# Substitutions in a minibinder against a DUF2693 domain-containing protein

The target is a DUF2693 domain-containing protein.

Target sequence: MSKQILTDKETKHFLMKAFGCTQQFVWQALTFRRDSETARRIRVLALKRGGKLVDGYVPKCETTHEEVEKTMTQTFGPRVKLVVDKETGDVSVYVDGQLKDSYKNITVPDLMQLQGEVQLMAAAL

Starting binder sequence: QSYKEQFAENLANEMYLFAYRALNGGLSKYQKIVKGSEEFREKLKDIEDPEIKKARKKLKKVIKLLKDKKKNGPSEEERDEALEKVKEILNQ

This is the structural model for those sequences.
């Protein structure tokens, strides 16, 4: 079994309409046979809509605790970084050095969920 | 590395983070963190994976440690000792 993102037929049709592309292009994106910006966007959106990554590995999460800055930094491969301010609980998520999401005073369950979502997004990039 | 293989390590790092915040914060922050940790622990109760069950037991120990240190606000030395105990619990 090869790395792919499994979706239902309704989601595949949605992706075709959302990106203005063919069924073959969506299939190529979801099976990792195409590595373009559009294909990566298709994969990320498929995961957000409940798609399942199968037969694939996620980038390793490397965690560093910064004692002077009082932050926790997690990297998920070369493109994704998550930074938590230990004093405020504020979280910043960066993709390719650009801030993409931020959260204030995150709770325990929300950080665990966010970390899982970020890790899966990194696997789709 | 699979998503599941990283779960216990990620939980340990996150519980250390939240223990740090609980021990260094005021009563309100402490209460929210303990409550959130108990809620997360409850979400794990029906998962049969052995590593997740082990992590759930570690989380219980950390929560208990935090509850024992709540009163009168810990000194810097007590906080450091508590955080070292949290590291020991999470690295079992």
């Amino acid at each position: 079994m090869s790395k792919q993102i499994l979706t239902d037929k309704e989601t595949k049709h949605f992706l075709m309409k959302a990106f203005g592309c063919t069924q073959q292009f969506v299939w190529q994106a979801l099976t990792f046979r195409r590595d373009s910006e559009t294909a990566r966007r298709i994969r990320v959106l498929a995961l957000k809509r409940g798609g399942k990554l199968v037969d694939g590995y996620v980038p390793k999460c490397e965690t560093t605790h910064e004692e002077v800055e009082k932050t926790m930094t997690q990297t998920f491969g070369p493109r994704v970084k998550l930074v938590v301010d230990k004093e405020t609980g504020d979280v910043s998520v960066y993709v390719d050095g650009q801030l993409k999401d931020s959260y204030k005073n995150i709770t325990v369950p929300d950080l665990m969920q966010l970390q899982g979502e970020v890790q899966l997004m990194a696997a789709a990039l | 590395q699979s998503y599941k293989e990283q779960f216990a390590e990620n939980l340990a790092n996150e519980m250390y983070l939240f223990a740090y915040r609980a021990l260094n914060g005021g009563l309100s922050k402490y209460q929210k963190i303990v409550k959130g940790s108990e809620e997360f622990r409850e979400k794990l109760k029906d998962i049969e994976d052995p590593e997740i069950k082990k992590a759930r037991k570690k989380l219980k120990k950390v929560i208990k440690l935090l509850k024992d240190k709540k009163k009168n606000g810990p000194s810097e030395e007590e906080r450091d000792e508590a955080l070292e105990k949290v590291k020991e619990i999470l690295n079992q």

All structures and effects on binding described here come from computational prediction, not laboratory measurement.

## p.Gln1Asp/p.Asn10Ser/p.Asn13His

Introducing p.Gln1Asp/p.Asn10Ser/p.Asn13His is predicted to lower binding to the target. In the starting binder, Gln1 shares a backbone hydrogen bond with target Val58. On binder helix 1, Asn10 rests against target Cys61 and Gln115, while Asn13 meets target Thr63 and hydrogen-bonds to His65.

The design has no reliable placement on the target, so the loss cannot be traced to any one substitution. The starting binder remains the parent sequence, on which the next design is built.

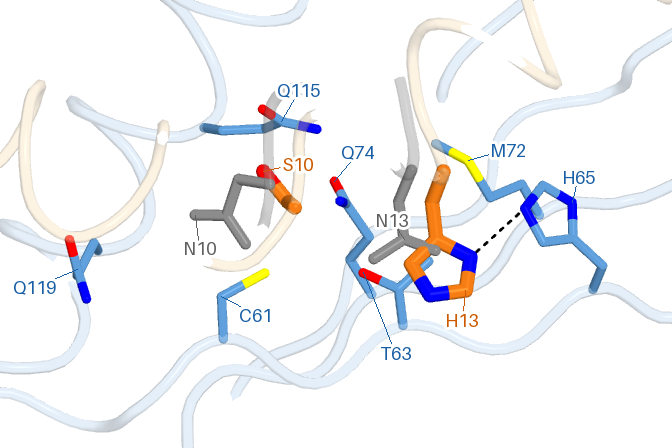
Binder p.Asn10Ser/p.Asn13His near target Cys61, Thr63, His65 and Gln115, with old side chains gray, new ones orange and target residues blue. Here and below, any dashes link polar atoms that lie close in one sampled model; the discussion ignores those that don't recur across predictions.

## p.Lys4Gln

The model says p.Lys4Gln strengthens the interface with the target. Neither lysine nor glutamine at this helix 1 position touches the target consistently, and binder Tyr3 loses its contact with target Gln119, so the contacts do not explain the gain. This design becomes the parent sequence.

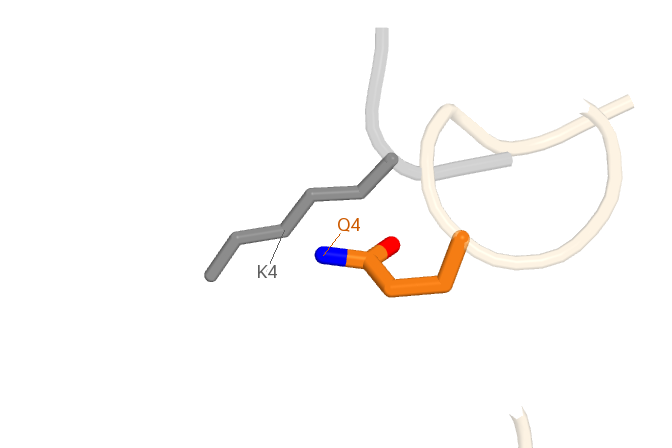
Binder p.Lys4Gln, with no target residue near enough to draw.

## p.Glu14Ala/p.Phe40Tyr

The p.Glu14Ala/p.Phe40Tyr form of the binder is expected to grip the target more tightly. Binder Glu14, on helix 1, lies against target Leu111 and Met112, which alanine only grazes. On helix 2, binder Phe40 contacts target Met112, whereas tyrosine also reaches Val108 and Pro109.

Taking a carboxylate away from a nonpolar patch may help, as may covering that patch more broadly, but the effects cannot be separated. Both substitutions enter the parent sequence.

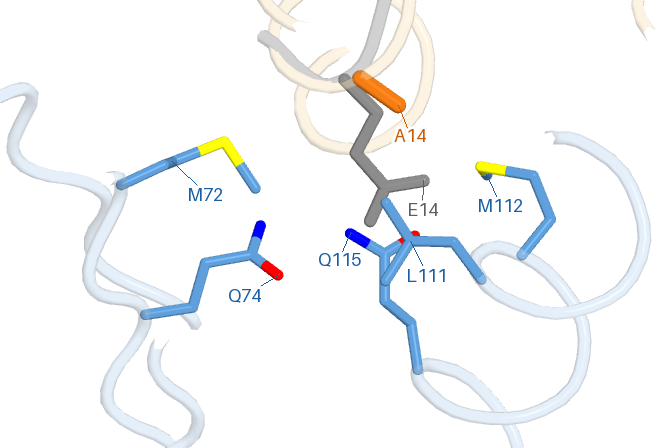
Binder p.Glu14Ala beside target Leu111, Met112 and Gln115.

## p.Arg21Pro

Introducing p.Arg21Pro is predicted to lower binding sharply. Binder Arg21, on helix 1, hydrogen-bonds to target Asn105 and to the backbone of target Lys86 and Thr88, while lying against Lys86 and Gly89. With proline, no dependable complex emerges.

Proline cannot donate these hydrogen bonds and also tends to disrupt helices, so either effect could contribute. The parent sequence keeps Arg21.

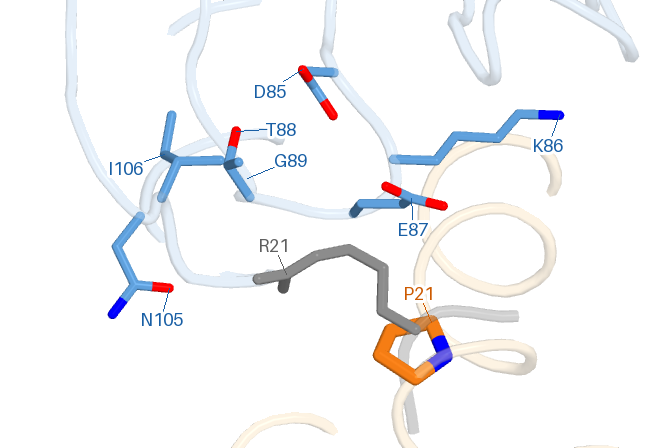
Binder p.Arg21Pro with target Lys86, Thr88, Gly89 and Asn105.

## p.Leu11Ile/p.Leu17Trp/p.Arg21Gln

The model says p.Leu11Ile/p.Leu17Trp/p.Arg21Gln greatly weakens the interface. Along helix 1 of the parent sequence, Leu11 touches target Met112, Leu17 nestles among target Met72, Val84 and Lys86, and Arg21 bonds to the target's Lys86 loop.

The new contacts are uncertain. Tryptophan may be too bulky for the leucine site, and glutamine lacks arginine's reach and charge, though a cost from isoleucine cannot be excluded. None is kept.

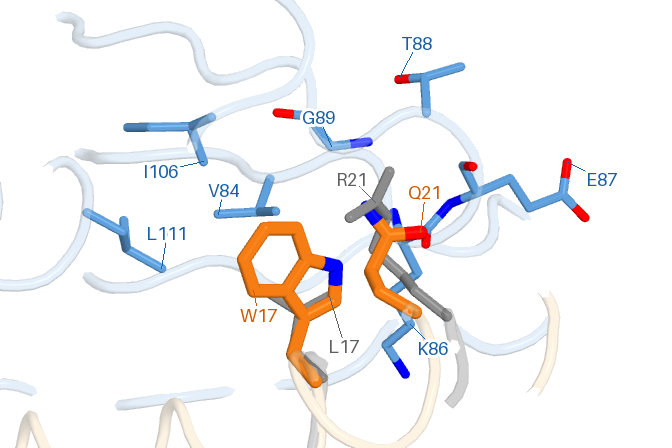
Binder p.Leu17Trp/p.Arg21Gln near target Val84, Lys86, Thr88 and Gly89.

## p.Phe18Val/p.Tyr40Met

The p.Phe18Val/p.Tyr40Met form is predicted to grip the target far less tightly. Binder Phe18, on helix 1, sits against target Ile106, Thr107, Val108 and Leu111, and binder Tyr40 covers target Val108, Pro109 and Met112.

With both rings gone, the model finds no convincing bound arrangement. Valine may underfill the space that phenylalanine occupies, although methionine could share the blame. The parent sequence is unchanged.

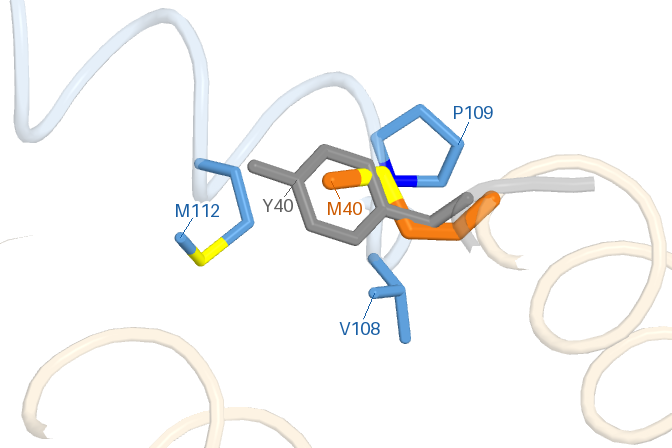
Binder p.Tyr40Met beside target Val108, Pro109 and Met112.

## p.Phe7Arg/p.Asn13Ser/p.Tyr20Phe

Introducing p.Phe7Arg/p.Asn13Ser/p.Tyr20Phe, all on helix 1, is expected to lower binding substantially. Binder Phe7 leans on target Met112, whereas arginine finds no lasting partner. Binder Ser13 still touches target Thr63 but lacks asparagine's hydrogen bonds to Thr63 and His65. Binder Phe20 preserves tyrosine's contact with target Lys86.

Elsewhere, binder Tyr3 and Ala14 gain contacts with target Gly116 and Met112, respectively, and binder Phe18 loses target Ile106. Lost nonpolar packing and hydrogen bonds plausibly outweigh the gains, and the design is set aside.

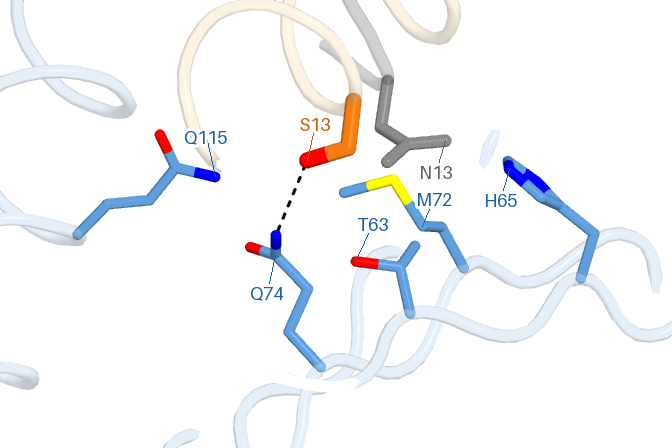
Binder p.Asn13Ser near target Thr63 and His65.

## p.Arg21Glu

According to the model, p.Arg21Glu severely weakens the interface. Binder Arg21 bonds to the target's Lys86 loop and Asn105, while the glutamate design cannot be placed reliably.

This lone substitution, to a residue that helices readily accept, points to the side chain itself. Arginine probably donates hydrogen bonds to backbone carbonyls, which a carboxylate cannot do. Arg21 stays.

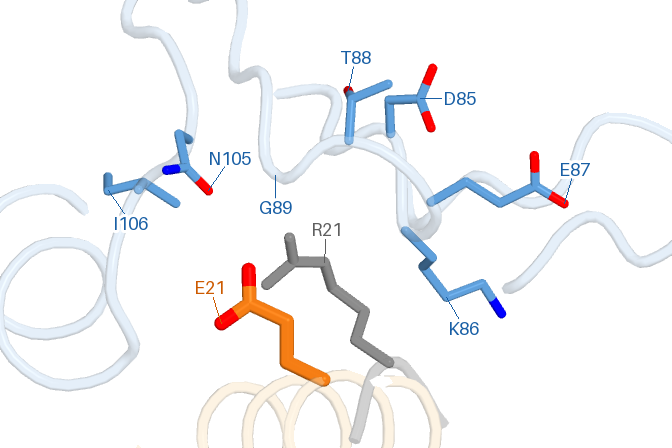
Binder p.Arg21Glu with target Asp85 through Gly89 and Asn105.

## p.Asn13Ser/p.Arg21Gln

The p.Asn13Ser/p.Arg21Gln form has a much looser predicted grip on the target. Binder Gln21 still touches target Lys86 and bonds to its backbone, but loses arginine's links to Thr88, Gly89 and Asn105. Binder Ser13 trades target Thr63 and His65 for contact with Met72 and hydrogen bonds to Gln74 and Gln115.

Binder Tyr3 also picks up target Leu120, and binder Gln6 meets target Val58 and Gln119. The binder may have shifted, forming new contacts that do not make up for the old. Neither substitution is kept.

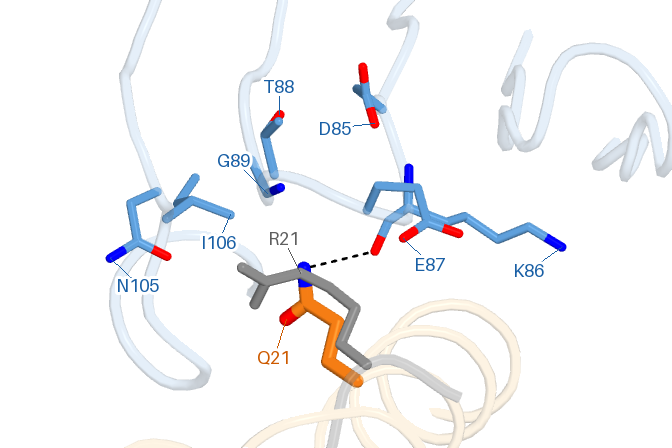
Binder p.Arg21Gln near target Lys86, Thr88, Gly89 and Asn105.

## p.Gln6Lys/p.Asn13Met/p.Glu39Gln

Introducing p.Gln6Lys/p.Asn13Met/p.Glu39Gln lowers computed binding. Binder Gln6, on helix 1, hydrogen-bonds to target Gln119 and the Cys61 backbone, whereas lysine simply rests against Val58 and Gln119. Binder Met13 spreads over target Thr63, Met72, Gln74 and Val84 but gives up the bonds to Thr63 and His65. On helix 2, binder Gln39 loses glutamate's faint contact with target Pro109.

Binder Asn10, Ala14 and Tyr16 gain contacts, while binder Lys29 loses its bond to the backbone of target Glu87. Added packing may be a poor exchange for well-placed hydrogen bonds here. The parent sequence stands.

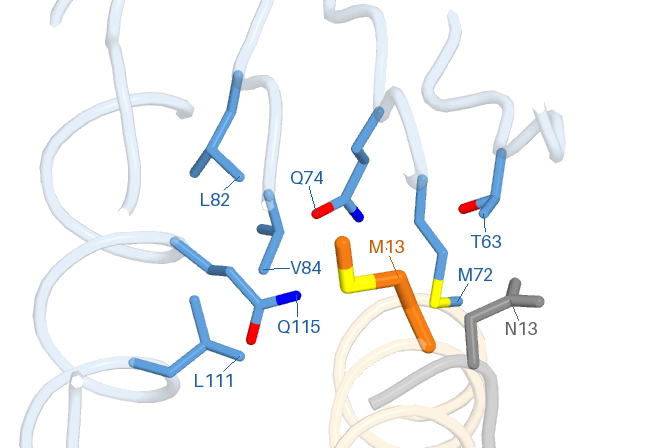
Binder p.Asn13Met among target Thr63, Met72, Gln74 and Val84.

## p.Phe18Ser/p.Arg21Asn/p.Lys43Ile

The model says p.Phe18Ser/p.Arg21Asn/p.Lys43Ile leaves the interface far weaker. Binder Lys43, on helix 2, only brushes target Pro109, but binder Phe18 covers the patch around target Val108 and binder Arg21 holds the target's Lys86 loop.

No trustworthy complex is available for comparison. Shortening both helix 1 side chains is the likeliest cause, although no substitution is isolated. All are discarded.

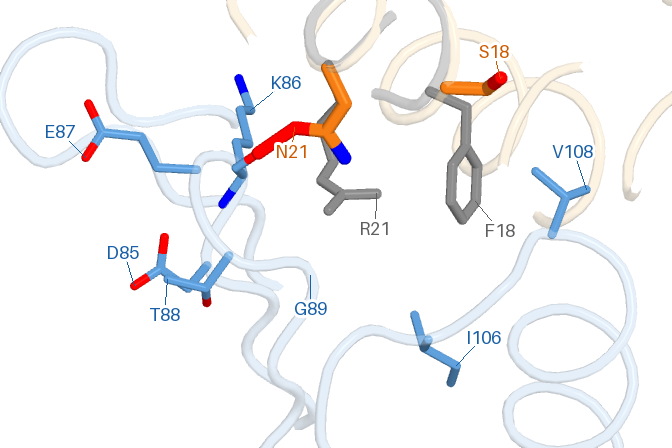
Binder p.Phe18Ser/p.Arg21Asn with target Lys86, Thr88, Ile106 and Val108.

## p.Leu17Glu

The p.Leu17Glu form is expected to grip the target far less tightly. Binder Leu17 fits against target Met72, Val84 and Lys86, and with glutamate the binder has no well-defined position.

Although the target's lysine might seem a good partner for an acid, burying a charge beside methionine and valine probably costs more than such a pairing returns. The parent sequence keeps leucine.

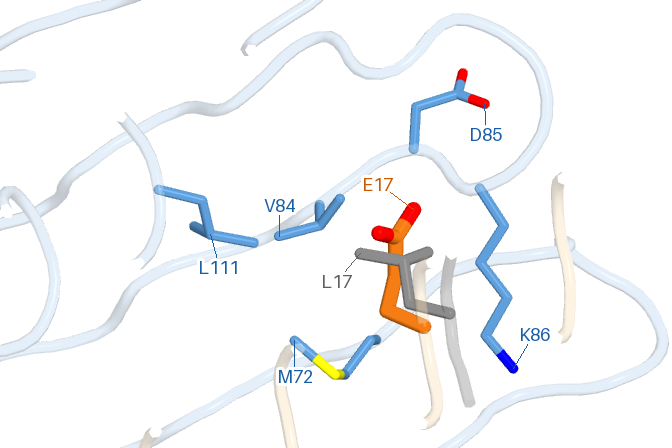
Binder p.Leu17Glu beside target Met72, Val84 and Lys86.

## p.Tyr3His/p.Tyr16Arg/p.Tyr40Val

Introducing p.Tyr3His/p.Tyr16Arg/p.Tyr40Val is predicted to raise binding. On helix 1, binder Arg16 retains tyrosine's contact with target His65 and adds a salt bridge to Glu67, despite approaching the like-charged Lys86. Binder Val40 keeps target Val108 and Pro109 but releases Met112. Binder Tyr3 touches target Gln119 in the current parent sequence, whereas histidine has no consistent partner.

Binder Tyr20 also gains packing and a hydrogen bond with target Glu87, as binder Lys29 loses its bond to that residue's backbone. The new polar interactions may explain the gain, but no single substitution can be credited. All three join the parent sequence.

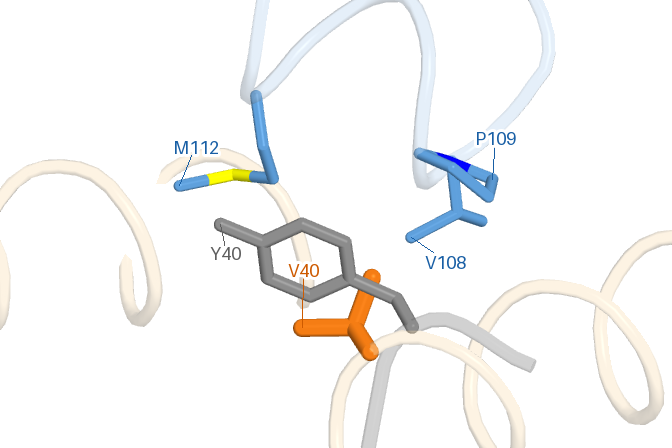
Binder p.Tyr40Val near target Val108, Pro109 and Met112.

## p.Lys70Asp

The model says p.Lys70Asp greatly weakens the interface. Binder position 70 lies on helix 3, and neither side chain makes sustained contact with the target. Even so, binder Asn10 loses target Cys61, and binder Tyr20 loses its packing and hydrogen bond with target Glu87.

Direct contacts do not explain this, though an effect on the binder's fold or charge balance is possible. Binder Lys70 is retained.

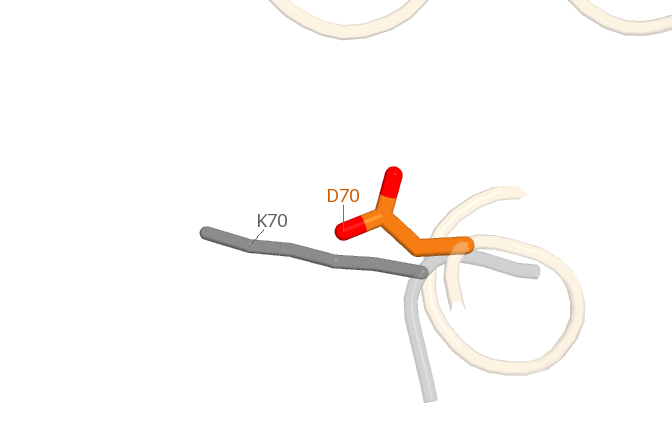
Binder p.Lys70Asp, with no target residue close enough to show.

## p.Asn10Trp/p.Phe18Trp

The p.Asn10Trp/p.Phe18Trp form is predicted to hold the target much less tightly. In the parent sequence, binder Asn10 touches target Cys61, and binder Phe18 fits against target Ile106, Thr107, Val108 and Leu111.

The design yields no credible bound structure. One or both tryptophans may crowd the face of helix 1 that meets the target, and neither is carried forward.

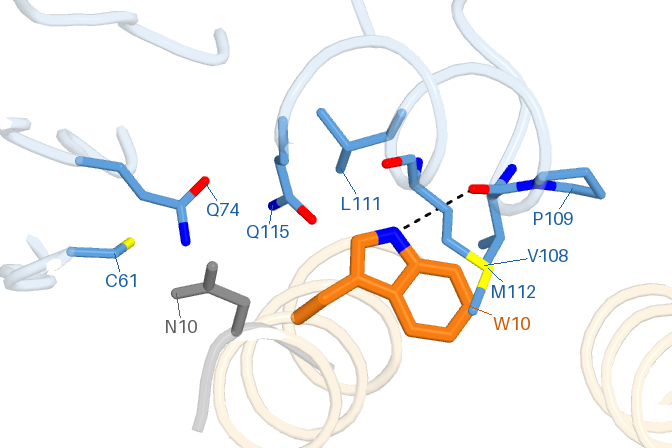
Binder p.Asn10Trp with target Cys61, Gln74, Met112 and Gln115.

## p.Tyr20Glu/p.Arg21Ser

Introducing p.Tyr20Glu/p.Arg21Ser is expected to lower binding steeply. Binder Tyr20 lies against target Lys70, Lys86 and Glu87 and hydrogen-bonds to Glu87. Of these, glutamate keeps only Lys86, forming a salt bridge, and it sits near the like charge of target Glu67. Binder Ser21 bonds to the backbone of target Lys86 but loses arginine's links to Glu87, Thr88, Gly89 and Asn105.

Binder Lys29 regains its bond to the target Glu87 backbone, yet this and the salt bridge apparently cannot replace the broader hold on the loop. The parent sequence is unchanged.

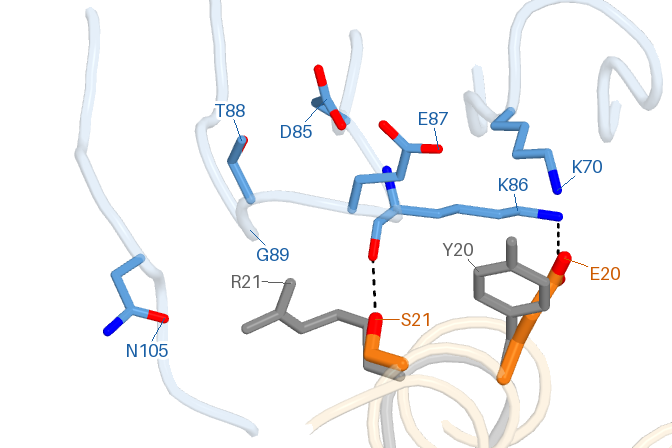
Binder p.Tyr20Glu/p.Arg21Ser near target Lys70, Lys86, Glu87 and Asn105.

## p.Tyr3His/p.Lys4Gln/p.Glu14Ala/p.Tyr16Arg/p.Phe40Val

The best design overall carries these five substitutions. It is predicted to bind far better than the starting binder, with a confidently modelled interface.

Final binder sequence: QSHQEQFAENLANAMRLFAYRALNGGLSKYQKIVKGSEEVREKLKDIEDPEIKKARKKLKKVIKLLKDKKKNGPSEEERDEALEKVKEILNQ

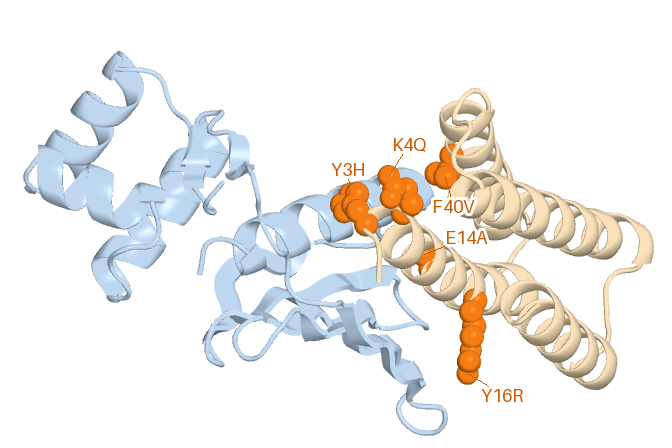
The final complex, with the target pale blue, the binder pale orange and side chains that differ from the start as orange spheres.

## What this target wants from a binder

The predictions favor an interface carried by binder helix 1. The clearest preferences, each isolated by single substitution, are Arg21, a long hydrogen-bond donor for the target's Lys86 loop and Asn105, and Leu17, a nonpolar partner for target Met72 and Val84.

Evidence from combined substitutions is less direct. It favors binder Phe18 against target Ile106 to Val108 and Leu111, with binder Phe7 and Leu11 on target Met112. Beside them, a small Ala14 suits the binder, and either valine or tyrosine at position 40 can cover target Val108 and Pro109. The favored polar pairings are binder Gln6 and Asn10 with target Cys61, binder Asn13 with target His65, binder Arg16 with target Glu67, and binder Tyr20 with target Glu87.

In the binder, the predictions argue against shortening Arg21 or reversing its charge, placing an acid at position 17, and, more tentatively, resizing Phe18 or replacing Asn10 or Asn13. They also disfavor aspartate at binder position 70, so even a residue away from the interface should be changed with care.